Target, a DUF1018 domain-containing protein or possibly one domain of it: MAGVTAEAKARVDALLFEPLAGLSRKRGVSAEAHEKSLARLRGWLSYMSNENLRAMVDLIARHAVKGVWPEEGLIRSWAMTLQCPPPRDCAYARSLIKSAMGRQAMAEGWAVELFQVAKKLGPPPGKYIISRLKQDADSNRHRRRVIRENIEAGRATPDDRRWLEGWHAELAEIEAIQSAVEESEAGNDSDQSGSGRGAAA

Starting design, a 76-residue minibinder: MRESDEELIERLEKRIEELEEAIENAEKVIKDLEKGGGGPKEKELIKRLKYGLRFAKEQLEDIKEFEEETKEEMSQ

Predicted complex (target, then binder):
């Protein structure tokens, strides 16, 4: 939510909520609950392209039985099909880096490429994507070698330097993520099966 | 935020369920639009839904594969 700007929300207002202003809240739902639901949708839908927001208007209008807003879950379901949402923050990408896949990627040298894909696309990669990440990692390893040689020779461009600095910054972030996991596991019994949080209530 | 493998599995299963439901809903909408013999707006909507549906099905397959691999690693 903190990542959604007022300008992004205003775009969703103009393209989706204004055309649908004539729809009513569902019977049995308070005005307050209804407005909170629309506020959640406003923020959540902000990732969608203009054309897909217009398609959402058509879908919502067609399913507005007796002029009533369809259920929030149904609207989100249509949005997911029209345009897969990116991760809302880096939590998913960090979780993937902490996983067995992330540890393998670090050991084999494709962790940076994995992290970049996870931040952009969200879902875990399948075999095809992993094969491409490994190829990208090979290409990027060559590129790093060439840039380092050019730096030593005084021939590196500012763009080459920025690219290399960016790559190293991401690698450092990955190392920090994985080091924090090792420290936590050493401090906690490693036999826990993932339900050690007491947040049942 | 720290996530165990079990918490990751739960999150993947929730996303699988969400995608399966979204795919089912989109298939119903496409079927209804195709029966209606619609105009240009209906044809464009069908085109967008079918495009997104193929992408969603690919993502669903990828997530299921990743979940299976994760579960196998946990059992070894």
């Amino acid at each position: 939510m903190a990542g959604v700007t007022a300008e992004a929300k205003a775009r969703v207002d103009a393209l989706l909520f204004e055309p649908l202003a004539g729809l009513s809240r569902k019977r049995g739902v308070s005005a307050e609950a209804h407005e909170k639901s629309l506020a959640r949708l406003r923020g959540w839908l902000s990732y969608m392209s203009n054309e897909n927001l217009r398609a959402m208007v058509d879908l919502i209008a067609r399913h507005a039985v007796k002029g009533v807003w369809p259920e929030e879950g149904l609207i989100r379901s249509w949005a997911m099909t029209l345009q897969c949402p990116p991760p809302r923050d880096c939590a998913y990408a960090r979780s993937l880096i902490k996983s067995a896949m992330g540890r393998q990627a670090m050991a084999e040298g494709w962790a940076v490429e994995l992290f970049q894909v996870a931040k952009k696309l969200g879902p875990p990669p399948g075999k095809y994507i992993i094969s491409r990440l490994k190829q990208d990692a090979d290409s990027n390893r060559h590129r790093r070698r060439v840039i380092r040689e050019n730096i030593e020779a005084g021939r590196a461009t500012p763009d080459d330097r920025r690219w290399l600095e960016g790559w190293h910054a991401e690698l450092a972030e990955i190392e920090a993520i994985q080091s924090a996991v090792e420290e936590s596991e050493a401090g906690n019994d490693s036999d826990q099966s993932g339900s050690g949080r007491g947040a049942a209530a | 935020m720290r996530e165990s493998d079990e918490e990751l599995i739960e999150r993947l299963e929730k996303r699988i369920e969400e995608l399966e439901e979204a795919i089912e809903n989109a298939e119903k909408v496409i079927k209804d639009l195709e029966k209606g013999g619609g105009g240009p707006k209906e044809k464009e909507l069908i085109k967008r839904l079918k495009y997104g549906l193929r992408f969603a099905k690919e993502q669903l397959e990828d997530i299921k594969e990743f979940e299976e691999e994760t579960k196998e690693e946990m059992s070894q």

The site was largely helical. It included a charged stretch with target Glu51, Asp58 and Arg62, a mostly nonpolar middle around Leu59, Met80, Thr81 and Leu82, and a region where Tyr92, Leu96 and Met101 lay near a loop containing Pro123, Pro124 and Pro125. The starting binder laid two helices across this surface.

All structures and outcomes described here were computed, and none was measured in an assay. Each candidate was made from the best design so far, called the baseline, and compared with it.

The first candidate, A26S, left predicted affinity about the same. Binder Ala26, in helix 1, rested against target Thr81, and serine did likewise, although binder Arg11 lost its contact with target Tyr92. Serine adds only a hydroxyl group, which the position apparently accommodated without benefit. The starting design remained the baseline.

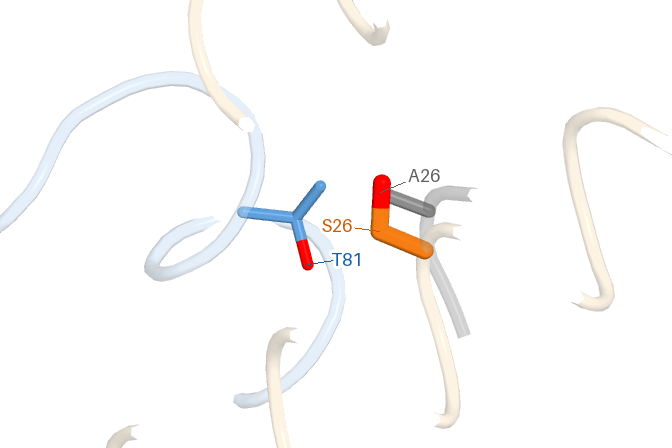
A26S beside target Thr81, with the old side chain in gray, the new one in orange and target residues in blue. The close-ups each come from a single predicted structure, whose polar contacts are dashed; the description keeps to bonds found in a majority of the models.

K41R gave a better predicted binder. In helix 2, lysine had only grazed target Asp58, whereas arginine formed a salt bridge with it. The broad guanidinium group pairs well with a carboxylate, which probably explains the gain. Elsewhere, binder Arg11 moved from target Tyr92 to Ala91. Arg41 was carried forward.

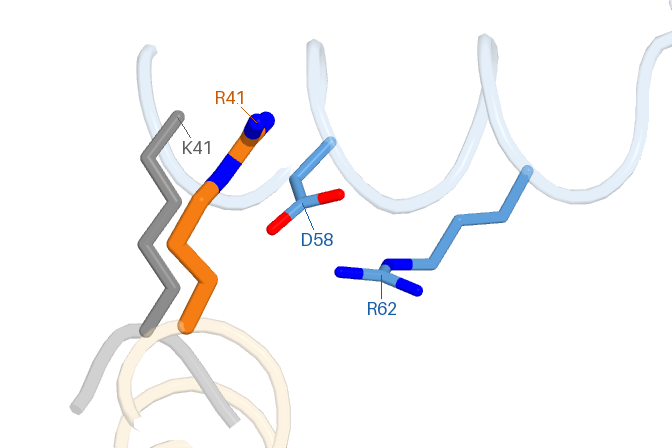
K41R with target Asp58 and Arg62.

With Q59Y, predicted affinity fell. Binder Gln59, in helix 2, lay against target Pro123, and tyrosine kept that contact while also reaching Cys84. However, the bridge from binder Arg41 to target Asp58 disappeared, a loss that may have outweighed the extra packing. Gln59 stayed.

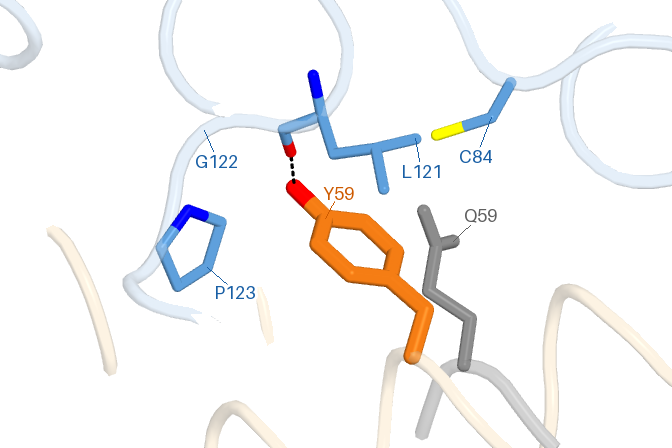
Q59Y with target Cys84, Leu121, Gly122 and Pro123.

The L33Y candidate was predicted to bind more tightly. Binder Leu33, in helix 1, had packed against target Arg62, yet the tyrosine made no consistent contact with the target in this model. Binder Leu49 meanwhile traded target Leu59 for Thr81. These contacts did not readily explain the gain. Tyr33 joined Arg41 in the baseline.

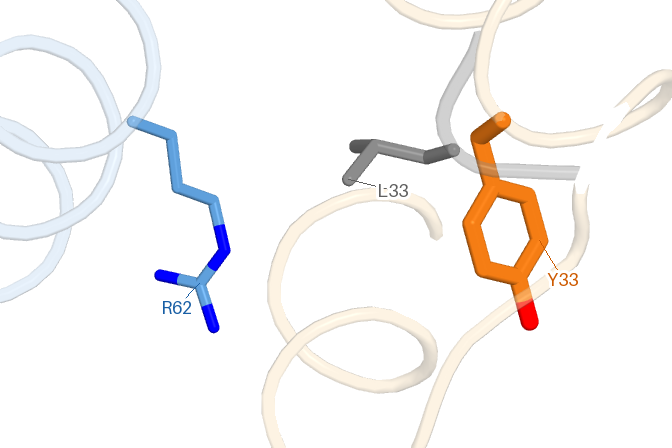
L33Y near target Arg62.

L8Y was predicted to impair binding. Near the start of helix 1, binder Leu8 nestled among target Ser95, Leu96 and Ser99. Tyrosine touched Pro124 instead, the binder shifted on the target, and binder Ser4 lost its hydrogen bond to the backbone of target Lys98. The ring was probably too large for the space that leucine filled, and Leu8 was kept.

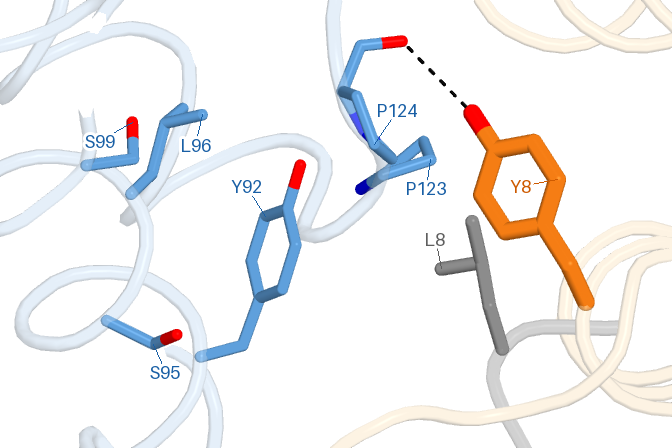
L8Y with target Tyr92, Ser95, Leu96, Ser99, Pro123 and Pro124.

For D5L, the predicted effect was negative. Binder Asp5, also in helix 1, formed a salt bridge with target Arg103 and a hydrogen bond to the backbone of Ala100. Leucine can make neither, and it found no lasting contact. The binder shifted and its Glu7 lost a bridge to target Lys98, while its Glu73 paired with Arg103, apparently without making up the loss. Asp5 was retained.

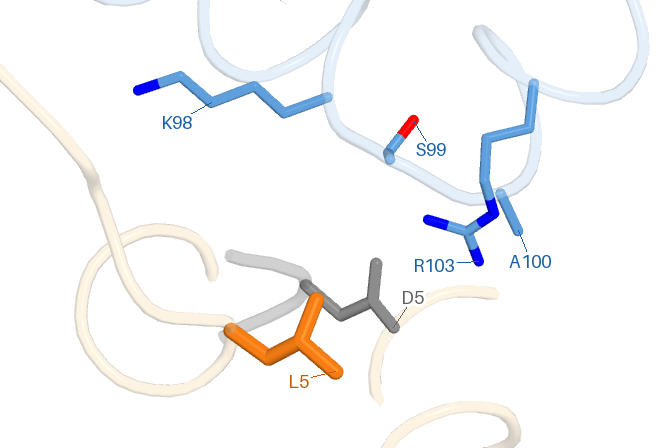
D5L with target Lys98, Ser99, Ala100 and Arg103.

R41E produced a much poorer predicted binder. The salt bridge to target Asp58 was gone, and the glutamate merely brushed target Arg62. Together with the comparison of lysine and arginine, this suggested that the position benefited from a positive group well placed against Asp58, which a carboxylate would tend to repel. Arg41 stayed.

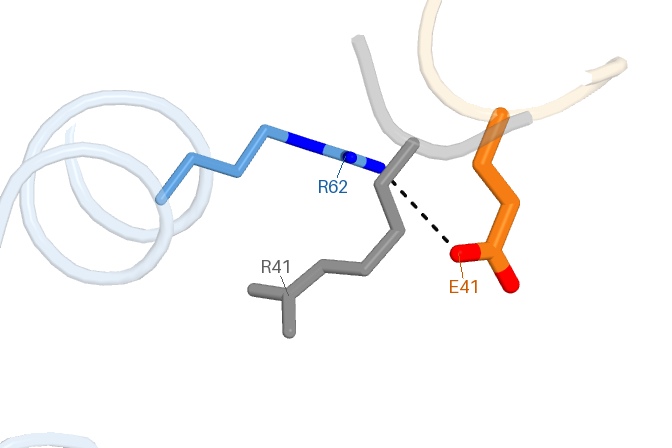
R41E near target Arg62, with the old binder laid onto the new pose.

Predicted affinity fell sharply with A26R. Alanine had sat against target Thr81, but with arginine the complex could not be modelled with confidence, so no new contacts could be assigned. Since serine had been tolerated, the likeliest reading was that there was room only for a small side chain. The baseline kept Ala26.

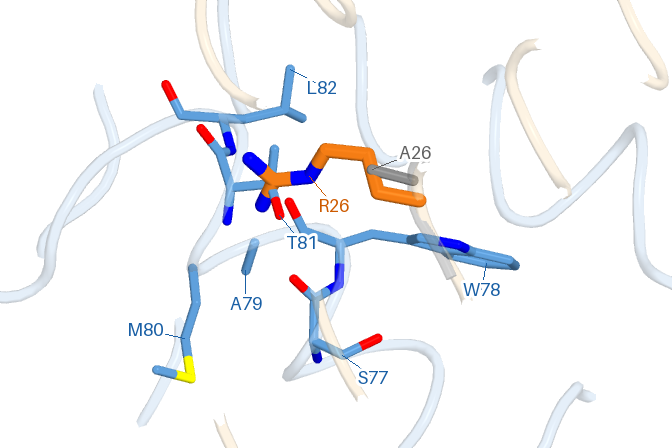
A26R laid onto the earlier design's pose, with target residues Ser77 through Leu82.

The double substitution R11F/A56L was predicted to improve binding. In helix 1, binder Arg11 had touched target Ala91 and hydrogen-bonded to Ser95. Phenylalanine gave up that bond and packed against Ala91, Tyr92 and Pro123, surfaces well suited to an aromatic ring. In helix 2, Ala56 had made no regular contact, whereas leucine reached target Thr81. Binder Leu8 also gained target Tyr92, although binder Ala22 lost a backbone hydrogen bond to Thr81. Added nonpolar packing plausibly explained the gain, but neither substitution was tested alone. Both entered the baseline.

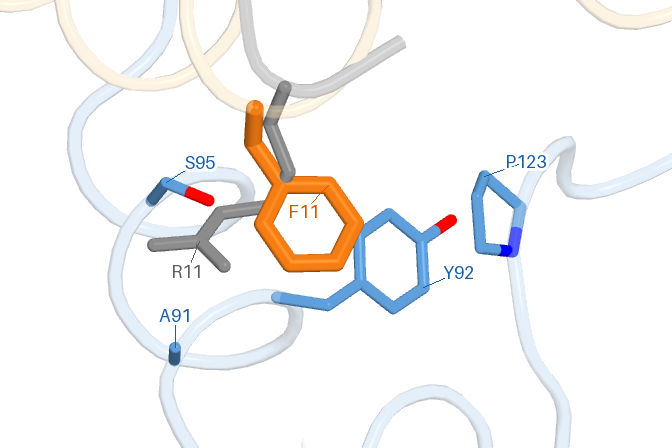
R11F with target Ala91, Tyr92, Ser95 and Pro123.

R2K/Y33M was predicted to bind more weakly. Binder Arg2, in the N-terminal loop, had packed against target Arg103 despite their like charges. Lysine lost this contact, and binder Ser4 lost hydrogen bonds to target Lys98, Arg103 and Glu185. In this baseline, binder Tyr33 lay against target Leu59, Arg62 and His63, and methionine kept Arg62 and His63 but not Leu59. Either substitution could have been responsible, and neither was adopted.

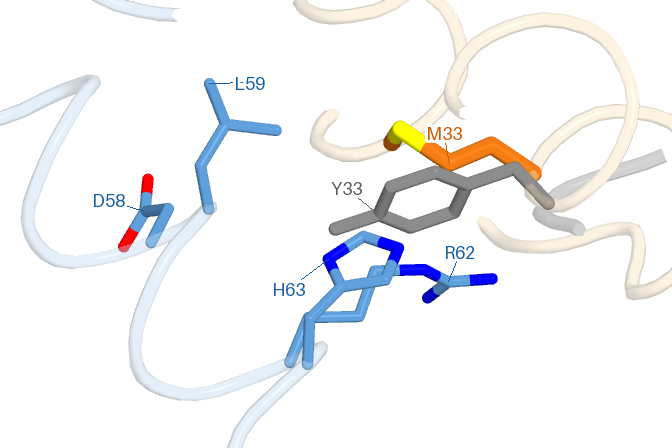
Y33M with target Asp58, Leu59, Arg62 and His63.

R48E had a strongly negative predicted effect. Binder Arg48, in helix 2, packed against target Glu51, formed a salt bridge with it and hydrogen-bonded to Asn52. Glutamate lost these interactions and placed a negative charge close to Glu51. Replacing attraction with repulsion probably accounted for much of the drop, though contacts along helix 1 also rearranged. Arg48 remained.

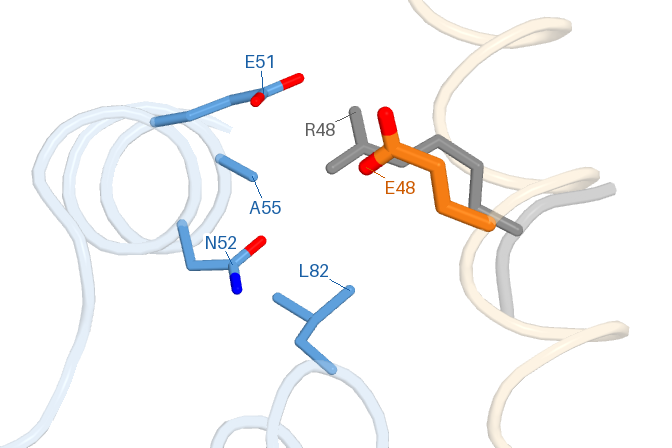
R48E with target Glu51, Asn52, Ala55 and Leu82.

L12F/E21T, with both substitutions in helix 1, was a poorer predicted binder. Binder Leu12 had packed on target Pro123, but phenylalanine held no stable contact. At binder position 21, glutamate and threonine alike only skimmed target Ser77. Binder Asp5 also lost its bridge to target Arg103. The contacts pointed toward position 12, but the two effects could not be separated. The baseline was unchanged.

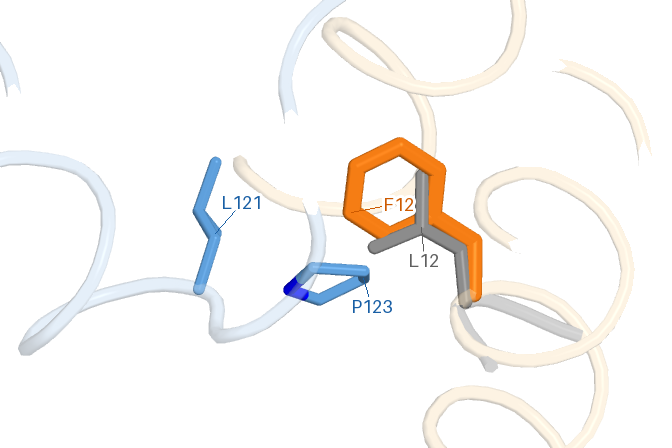
L12F near target Leu121 and Pro123, with the old binder laid onto the new pose.

L19R lowered predicted affinity. In this baseline, binder Leu19 in helix 1 made only glancing contact with target Met80, and arginine was similarly loose against Met80, Cys84 and Pro123. None of these offered it a countercharge, which may have been the cost. Farther away, binder Ser4 lost hydrogen bonds to target Arg103 and Glu185. Leu19 was kept.

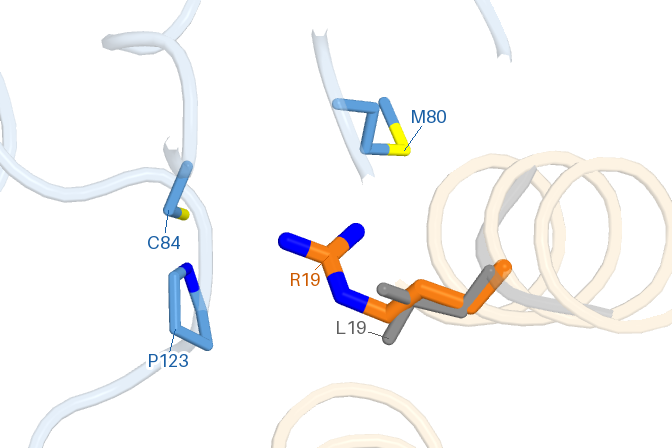
L19R with target Met80, Cys84 and Pro123.

Y33I made no appreciable difference to predicted binding. Where tyrosine had packed against target Leu59, Arg62 and His63, isoleucine only lightly touched Leu59 and Arg62. Binder Glu42, however, gained packing and a salt bridge with Arg62, perhaps compensating. The aromatic ring therefore seemed dispensable, although the contacts did not show why leucine had fared worse in an earlier background. Tyr33 stayed in the baseline.

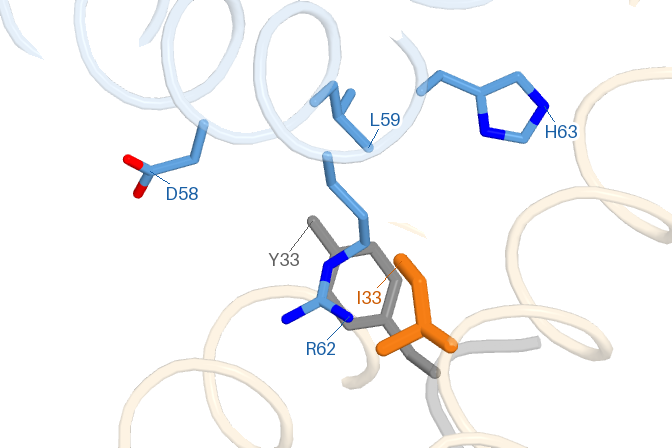
Y33I with target Asp58, Leu59, Arg62 and His63.

The L45R candidate was predicted to bind more weakly. Binder Leu45, in helix 2, packed against target Leu59. Arginine instead lay against Ala55 and formed a salt bridge with Asp58, while binder Phe11 and Leu12 lost target Pro123. Because binder Arg41 already paired with Asp58 in the baseline, another bridge may have been worth less than the nonpolar packing it replaced. Leu45 was retained.

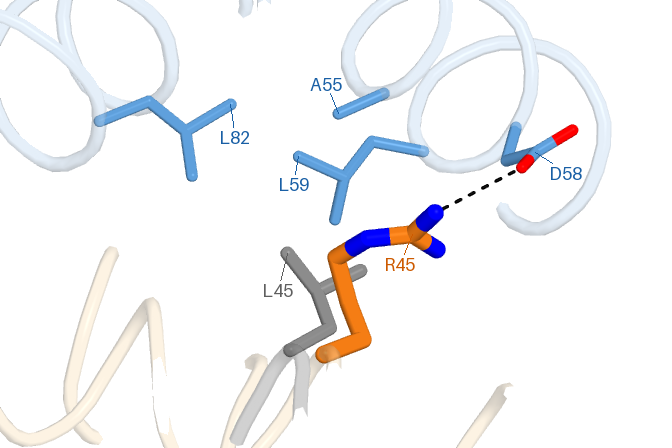
L45R with target Ala55, Asp58, Leu59 and Leu82.

L56F was predicted to impair binding severely. Leucine had touched target Thr81, and phenylalanine touched both Thr81 and Met80. However, binder Ala22 lost its packing against target Ser77 and Met80, suggesting that the larger ring crowded helix 1 away from that surface. Leu56 stayed.

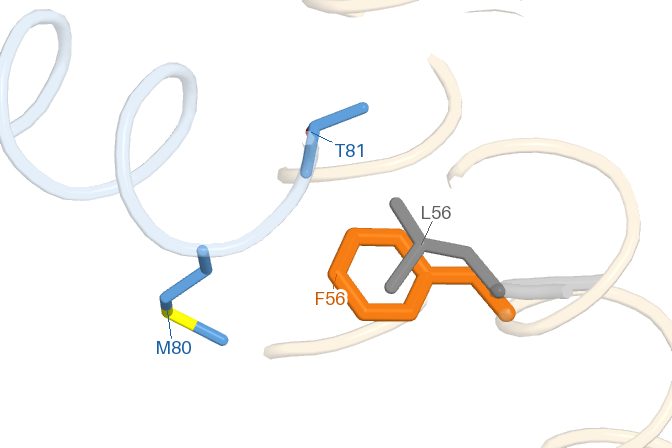
L56F with target Met80 and Thr81.

With F66L, predicted affinity fell. Binder Phe66, late in helix 2, spanned target Leu96, Met101, Pro124 and Pro125, whereas leucine reached only Met101 and Pro124. Binder Phe11 and Leu12 also came away from target Pro123. The smaller side chain probably underfilled this broad nonpolar patch, and Phe66 was kept.

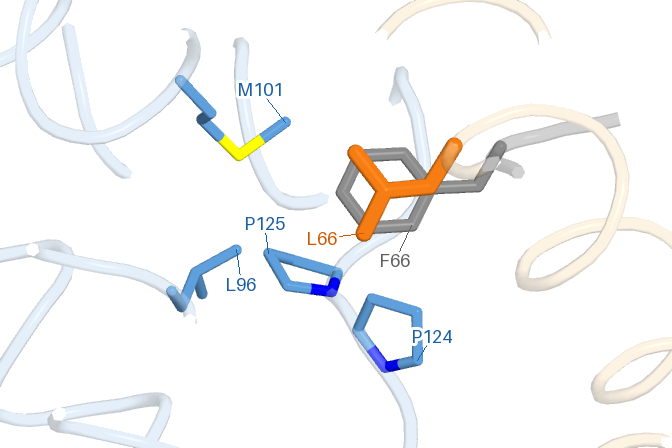
F66L with target Leu96, Met101, Pro124 and Pro125.

The best design overall carried R11F/L33Y/K41R/A56L. It was a far better predicted binder than the starting design, and its interface was modelled with confidence.

Final design: MRESDEELIEFLEKRIEELEEAIENAEKVIKDYEKGGGGPREKELIKRLKYGLRFLKEQLEDIKEFEEETKEEMSQ

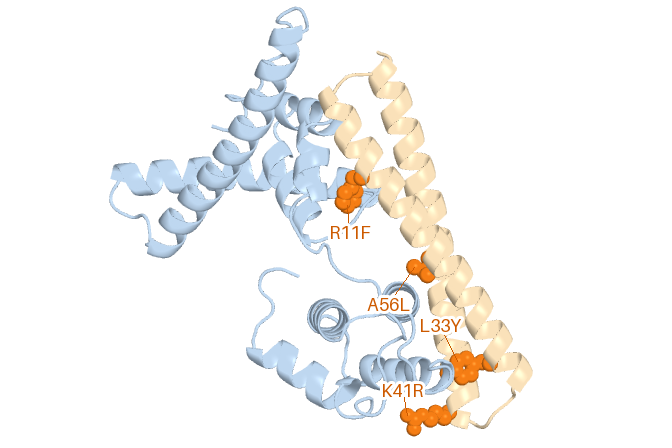
The whole final complex, with the target in pale blue, the binder in pale orange and side chains that differ from the start as orange spheres.

Taken together, the predictions favored nonpolar side chains of well-matched size around the target's Tyr92, Leu96 and proline loop: leucine at binder position 8, phenylalanine at 66, and phenylalanine at 11 beside Leu12. Against target Thr81, they favored a small residue at binder position 26 and leucine over phenylalanine at 56, although the benefit of Phe11 and Leu56 was seen only as a pair. Near target Leu59, leucine suited binder position 45, and tyrosine or isoleucine suited 33.

The predictions also favored complementary charges, with binder Arg41 facing target Asp58, binder Arg48 facing target Glu51 and binder Asp5 facing target Arg103. They argued most strongly against acidic residues at binder positions 41 and 48 and against excess bulk at 26 and 56. They also disfavored tyrosine at 8 or 59, and arginine in place of the leucines at 19 and 45.